Student: What surface does the binder cover on this target, a YbaB/EbfC DNA-binding family protein from Amycolatopsis?

The target sequence is: MDGQIQYREFASALRGFRKTLTGIEATADSPGGLVRATTDAHGRLLELELDRRIYRATDSRALAATIAMTVHAAAEAARAEIERIAGELFSR

The starting nanobody, numbered sequentially along its chain, is: QVQLVESGGGLVQAGGSLRLSCAASGFSISRWIMYWYRQAPGKEREWVAAINPSGSYTEYADSVKGRFTISRDNAKNTVYLQMNSLKPEDTAVYYCYVYIDDEYWGQGTQVTVSA

Predicted structure:
Amino acid sequence: MDGQIQYREFASALRGFRKTLTGIEATADSPGGLVRATTDAHGRLLELELDRRIYRATDSRALAATIAMTVHAAAEAARAEIERIAGELFSR
Amino acid sequence: QVQLVESGGGLVQAGGSLRLSCAASGFSISRWIMYWYRQAPGKEREWVAAINPSGSYTEYADSVKGRFTISRDNAKNTVYLQMNSLKPEDTAVYYCYVYIDDEYWGQGTQVTVSA
């Protein structure tokens, strides 16, 4: 009886932990706040926000580069959070 | 007083190389995406390259990819553009650029590539 209760609590904690890792998202802003991107750790773009000041940009290629860099930064942040959580789990 | 000052331009033969520098003052470049643009006579200013704050990620216009390399030294508050395999089509005034609360442009440095 006690072993099954402990197993259920352990299994529930594992499911919660796994869901936490698979649900990690991170948000990054471009310097100046023109672009905000949210991704998962695989770099899947989940949200993209563009400030109306983007219409003052000199050309679309510069904006595209800024967006790509911001998406990349969000993905790096999500991966770093996964690594931080994994490090805490295995270090005591 | 944000200021960007480019240097390193000059006259070079086709196939040659130049390294441009952009010295920044009045702000720290370490938090900002930095850009290079160029403008040939009679043409619109065009984007050339961009580099993220840490220097780990770069993007290039198709016309310069593989030949030009953007880099930064945040400790020296300076951005660089290494230009290799130069072509006459690369002849232009090259500008350093940043967006903080507004656009900031350097005064530019002339690059002339002779056949």

Tutor: The site is one face of a helix and a neighbouring loop, though the starting nanobody has no reliable placement on the target. Every structure and binding outcome here is a computed prediction, not a measurement.

Student: Would the variant with R31->I, I33->L and Y35->H in CDR1 bind more weakly than the start, or more strongly?

Tutor: More weakly, the prediction says. Neither design settles into a dependable pose, so contacts cannot explain why. The start remains the running best.

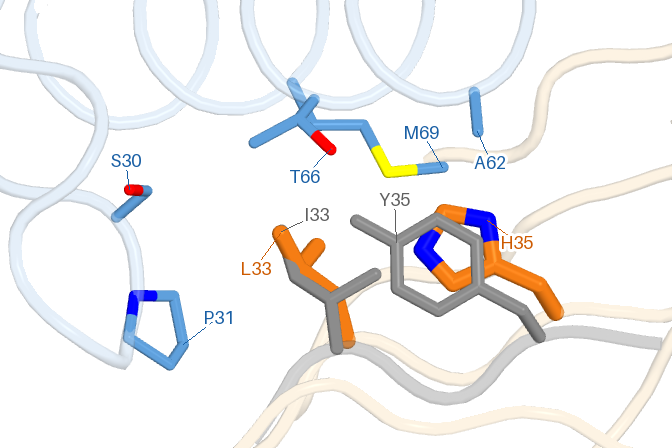
Binder I33->L and Y35->H near target P31, T66 and M69, with old side chains gray, new ones orange and target residues blue. Each close-up shows one of several predicted models, with close polar atoms joined by dashes; the text counts only contacts that most of the models share.

Student: Does Y99->N in CDR3 disrupt association with the target?

Tutor: No, it is predicted to promote association, and this becomes the running best. The nanobody now has a credible pose, but its N99 makes no lasting contact, so the cause is unclear.

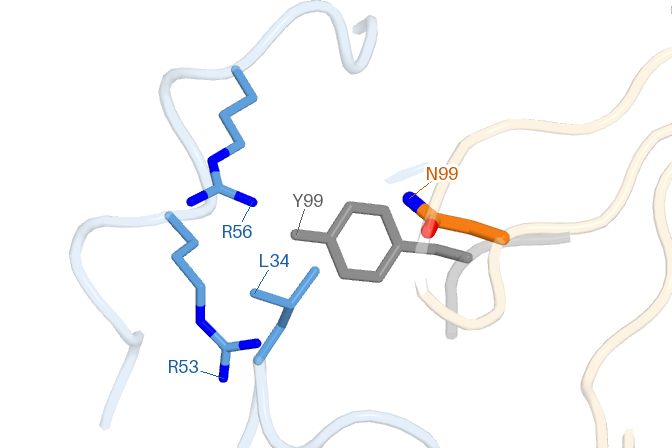
Binder Y99->N with target L34, R53 and R56.

Student: With N52->S in CDR2, would the binder hold on more firmly?

Tutor: No, far less firmly, as modelled. Binder N52 only grazes target M69, yet with serine the pose becomes uncertain. So faint a contact hardly explains the loss.

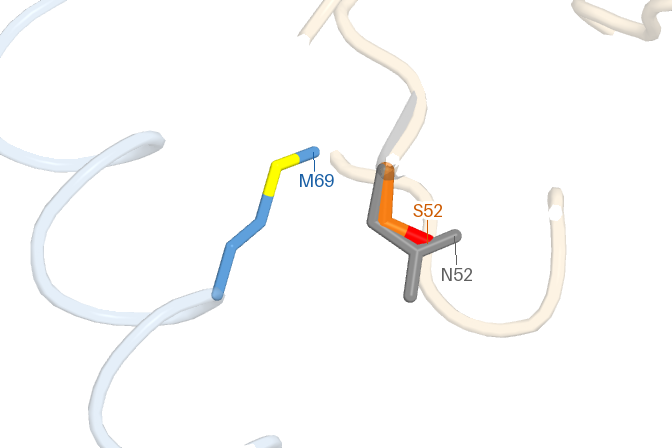
Binder N52->S, laid onto the earlier pose, beside target M69.

Student: Verdict on I33->A in CDR1?

Tutor: Predicted to be very detrimental. Binder I33 rests against target P31 and M69, and with alanine no clear placement remains. This arrangement may depend on the larger hydrophobic side chain reaching both loop and helix.

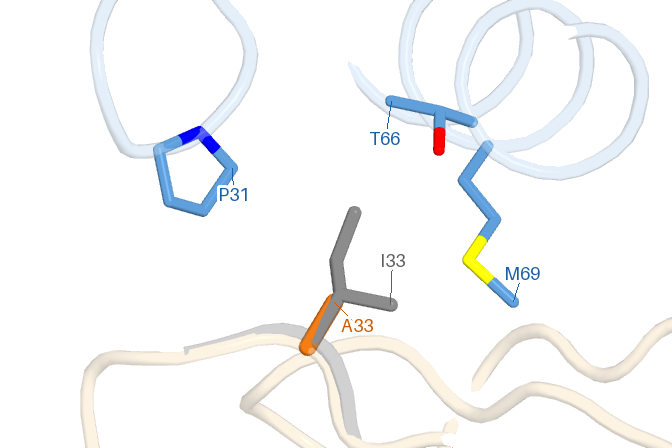
Binder I33->A, laid onto the earlier pose, with target P31, T66 and M69.

Student: Would R31->K, I33->S and N99->Y together bind more weakly than the running best, or more strongly?

Tutor: Far more weakly, by prediction. Beforehand, binder R31 brushes target P31, binder I33 lies against target P31 and M69, and binder N99 has no steady partner. Afterwards the pose is unresolved, and no single substitution can be blamed.

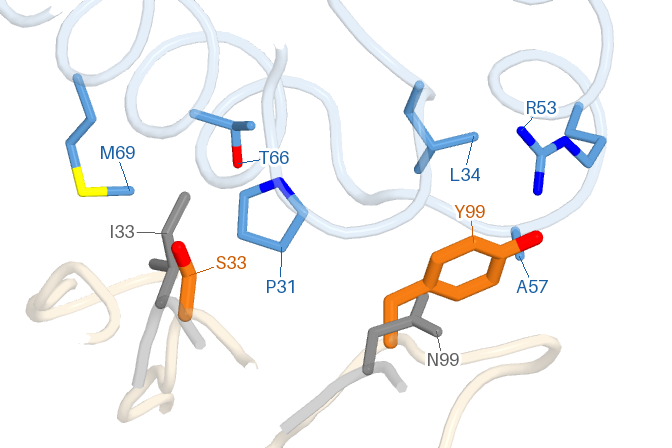
Binder I33->S and N99->Y with target P31, L34 and M69.

Student: Do S56->N in CDR2 and E103->D in CDR3 disrupt association?

Tutor: No, predicted association improves, and both carry forward. Binder S56 only skims target H72, whereas N56 hydrogen-bonds to target E76, plausibly because its amide reaches farther. Binder D103 gives up the faint contact E103 has with target A57, and binder W47 now leans on target D59. The two substitutions' shares cannot be separated.

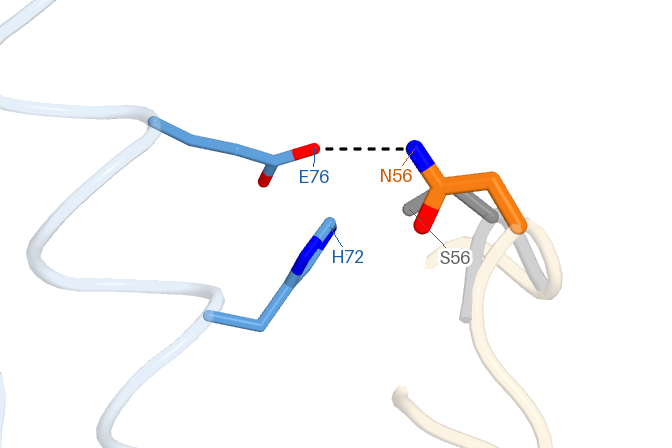
Binder S56->N with target H72 and E76.

Student: Would N52->W with N99->H give a firmer hold?

Tutor: No, a far looser one is expected. In the running best, binder N52 now sits against target M69, and binder N99 just reaches target L34. The variant has no trustworthy pose. Tryptophan may crowd the helix, though the histidine could also matter.

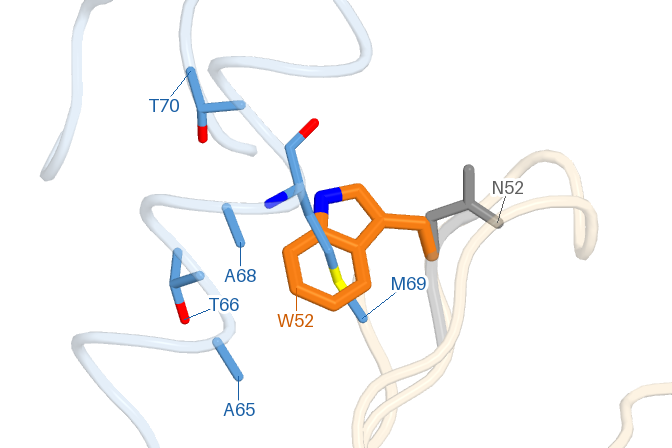
Binder N52->W, laid onto the earlier pose, with target A65, T66 and M69.

Student: Verdict on Y35->F with N52->M?

Tutor: Strongly detrimental in the prediction. Binder Y35 touches target A62 and hydrogen-bonds to target T66, while binder N52 meets target M69. Both substitutions remove polar groups, and the placement becomes unreliable, but this pair alone cannot show which matters more.

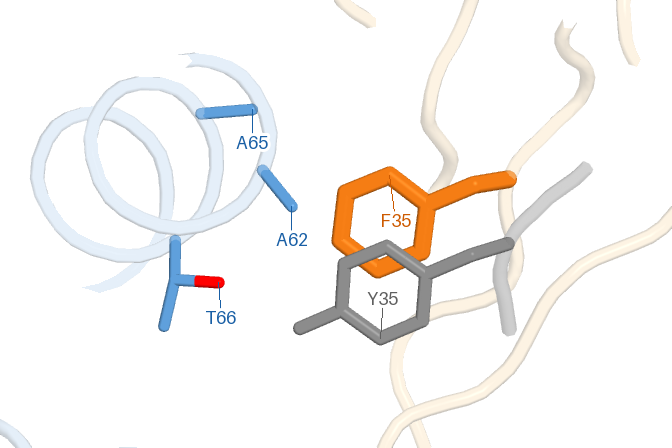
Binder Y35->F with target A62, A65 and T66.

Student: Would N99->Y alone weaken binding or strengthen it?

Tutor: It is predicted to weaken it greatly. Binder N99 merely brushes target L34, yet restoring tyrosine leaves no convincing pose. That echoes the starting design and suggests the ring is poorly accommodated in this arrangement.

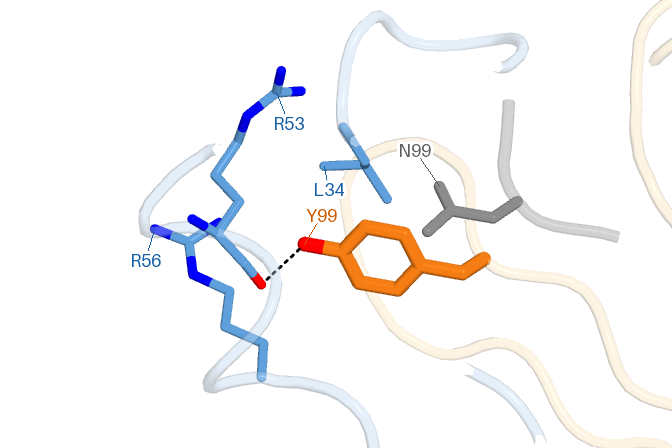
Binder N99->Y with target L34, R53 and R56.

Student: Does N52->S disrupt association now that the binder carries N56 and D103?

Tutor: Yes, severely, according to the model. Binder N52 lies against target M69, and with serine the pose is again uncertain. With these neighbours, the shorter side chain may give too little support against the helix.

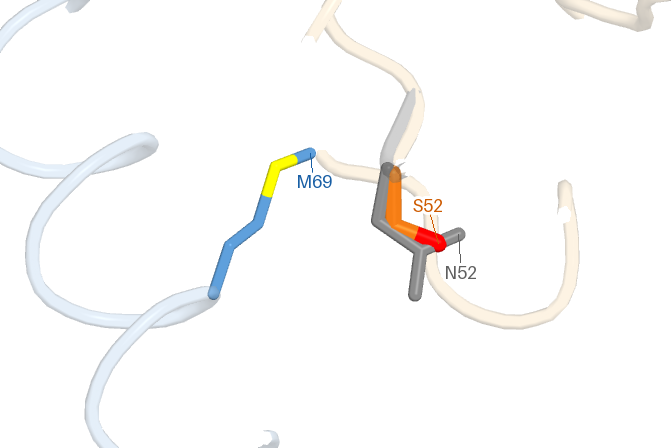
Binder N52->S, laid onto the earlier pose, next to target M69.

Student: With E59->F in CDR2, would the binder grip more firmly?

Tutor: No, the predicted grip is far weaker. Binder E59 lies along target A65, A68 and M69, while the variant cannot be placed reliably. The patch is hydrophobic, but a rigid ring may not fit where a slender, flexible glutamate does.

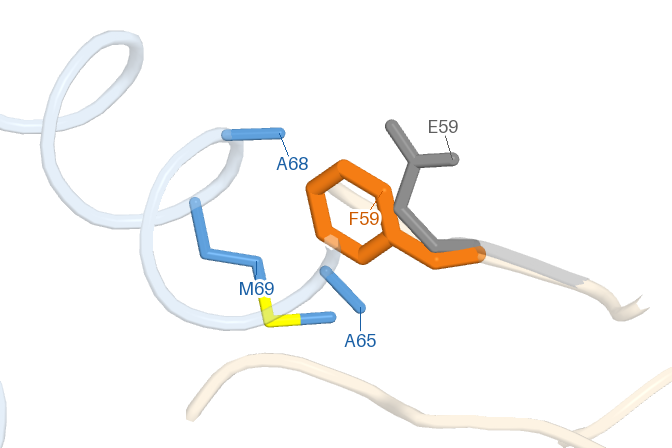
Binder E59->F, laid onto the earlier pose, with target A65, A68 and M69.

Student: Verdict on Y35->F by itself?

Tutor: Detrimental, as computed. The ring still meets target A62, but without its hydroxyl the hydrogen bond to target T66 is gone, a likely cause. Binder I33 gains contact with target T66, and binder W47 leaves target D59. The loss is milder than when paired with N52->M, suggesting that methionine adds harm there.

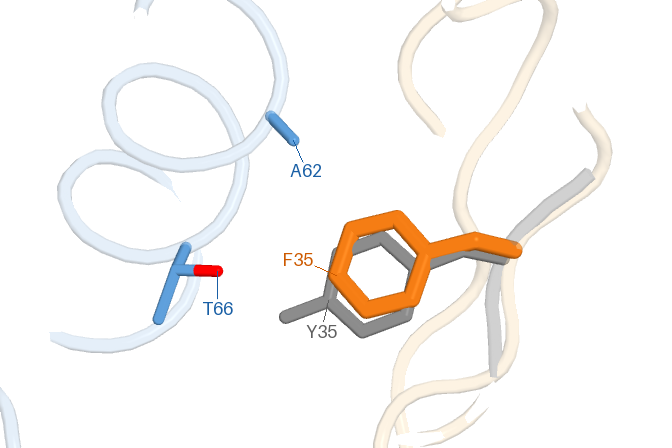
Binder Y35->F with target A62 and T66.

Student: Would the N56->R variant bind more weakly or more strongly?

Tutor: More weakly, in the model. Binder R56 turns the hydrogen bond with target E76 into a salt bridge, but binder W47 loses its contact with target D59. An added charge pair may not repay the cost of ordering a long side chain and losing packing elsewhere.

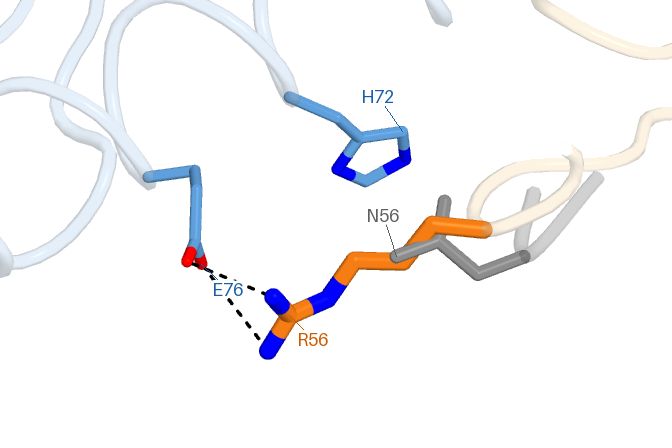
Binder N56->R with target H72 and E76.

Student: Do I33->A, N52->S and N99->Y together disrupt association?

Tutor: No, predicted association is greatly promoted, and all three enter the running best. The pose shifts. Binder Y99 spreads across target D29, S30, P31, G32 and G33, where N99 only grazes target L34. Binder S52 trades packing against target M69 for a hydrogen bond to target E76. Binder A33 keeps target M69 but releases P31.

Elsewhere, binder Y35 gains target P31 and loses its hydrogen bond to target T66. Binder P53 meets target A73, and binder S54 forms a backbone hydrogen bond with target E76. Binder W32 leaves target P31, and a backbone hydrogen bond between binder W47 and target D59 disappears.

Each substitution alone is predicted to be very harmful in the backgrounds tried. Perhaps the two smaller side chains let the nanobody reseat on the helix, bringing the tyrosine onto the loop.

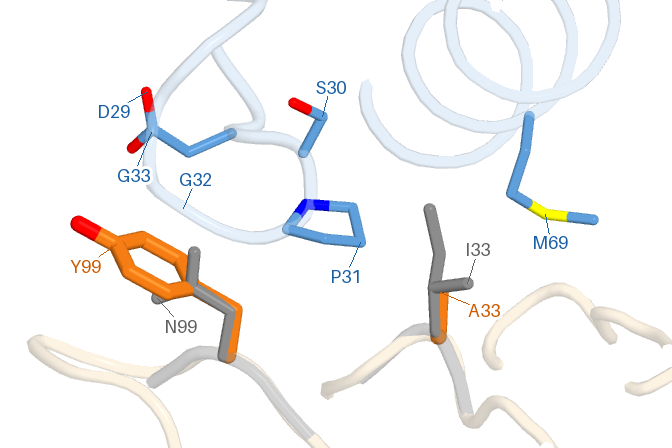
Binder N99->Y and I33->A, with the old binder laid onto the new pose, beside target D29 to G33 and M69.

Student: Would I51->Y and T58->K in CDR2, with Y97->L in CDR3, make the hold firmer?

Tutor: No, it is expected to be less firm. Binder L97 keeps contact with target P31 but cannot make the tyrosine's hydrogen bond to the backbone of target G32. Binder position 51 skims target M69 either way, while binder K58 loses threonine's light touch there. Binder S52 and S54 gain packing against target M69 and E76 respectively, and binder E59 loses target A65. No one change stands out as the cause.

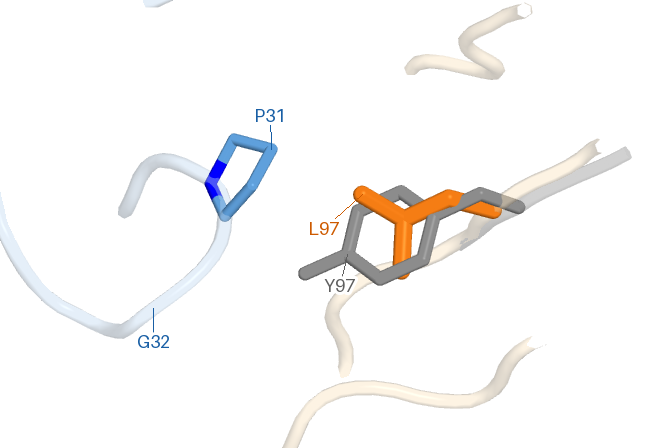
Binder Y97->L with target P31 and G32.

Student: Verdict on Y99->M?

Tutor: Detrimental, by prediction. Binder M99 retains target D29 and S30 but not P31, G32 or G33, although binder Y37 picks up target P31. In this pose, a broad ring probably covers the glycine-rich loop better than a narrow chain.

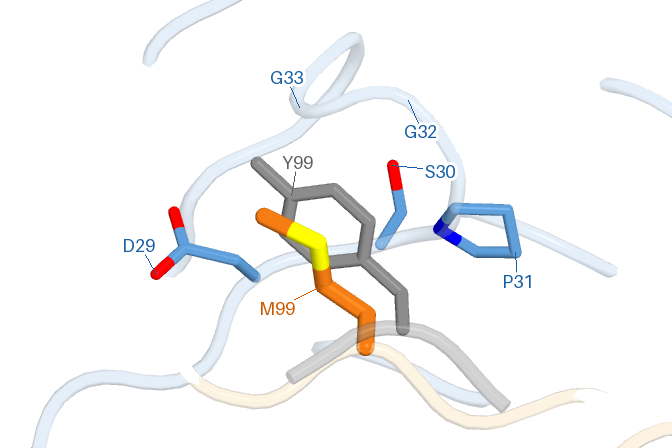
Binder Y99->M with target D29, S30, P31, G32 and G33.

Student: Would the Y97->N variant bind more weakly than the running best, or more strongly?

Tutor: More strongly, the model suggests, and the substitution is kept. Binder N97 still touches target P31 but lacks the hydrogen bond to the backbone of target G32, so that bond appears dispensable. Binder Y37 and D103 both gain contact with target P31, perhaps because the smaller residue lets them close in.

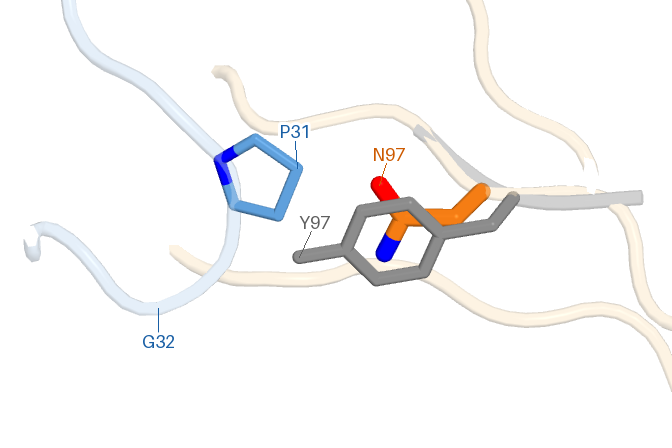
Binder Y97->N with target P31 and G32.

Student: Which design is best overall?

Tutor: That one, with a confidently modelled interface and far better predicted binding than the start. It carries I33->A, N52->S, S56->N, Y97->N and E103->D, with binder position 99 back at its original tyrosine.

Its sequence is: QVQLVESGGGLVQAGGSLRLSCAASGFSISRWAMYWYRQAPGKEREWVAAISPSGNYTEYADSVKGRFTISRDNAKNTVYLQMNSLKPEDTAVYYCNVYIDDDYWGQGTQVTVSA

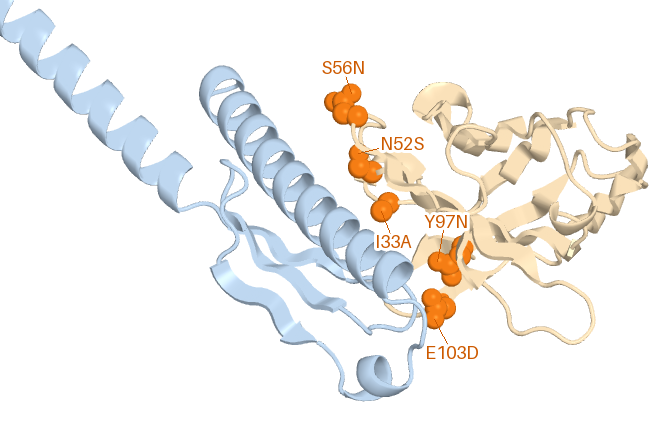
The whole final complex, with the target pale blue, the binder pale orange and side chains that differ from the start as orange spheres.

Student: So what does this target want from a binder?

Tutor: On the loop, the predictions favor a broad aromatic side chain, binder Y99, lying across target D29 to G33. Binder Y35, Y37, N97 and D103 surround target P31, and binder D103 also hydrogen-bonds to the backbone of target G32. A compact amide suits binder position 97 better than tyrosine.

On the helix, they favor small binder residues, A33 and A50, against target M69, flanked by the binder's Y35 and Y57 rings. Short hydrogen-bond donors, binder S52 and S54, engage target E76. The binder's framework contributes too, with W47 against target A62 and A65, and D62 in a salt bridge with target R61.

The predictions disfavor methionine at binder position 99 and, at least in the earlier pose, phenylalanine at 35 or 59, arginine at 56, and the combinations with bulky residues at 52. Above all, they favor binder A33, S52 and Y99 as a set, so avoid judging those positions only one substitution at a time.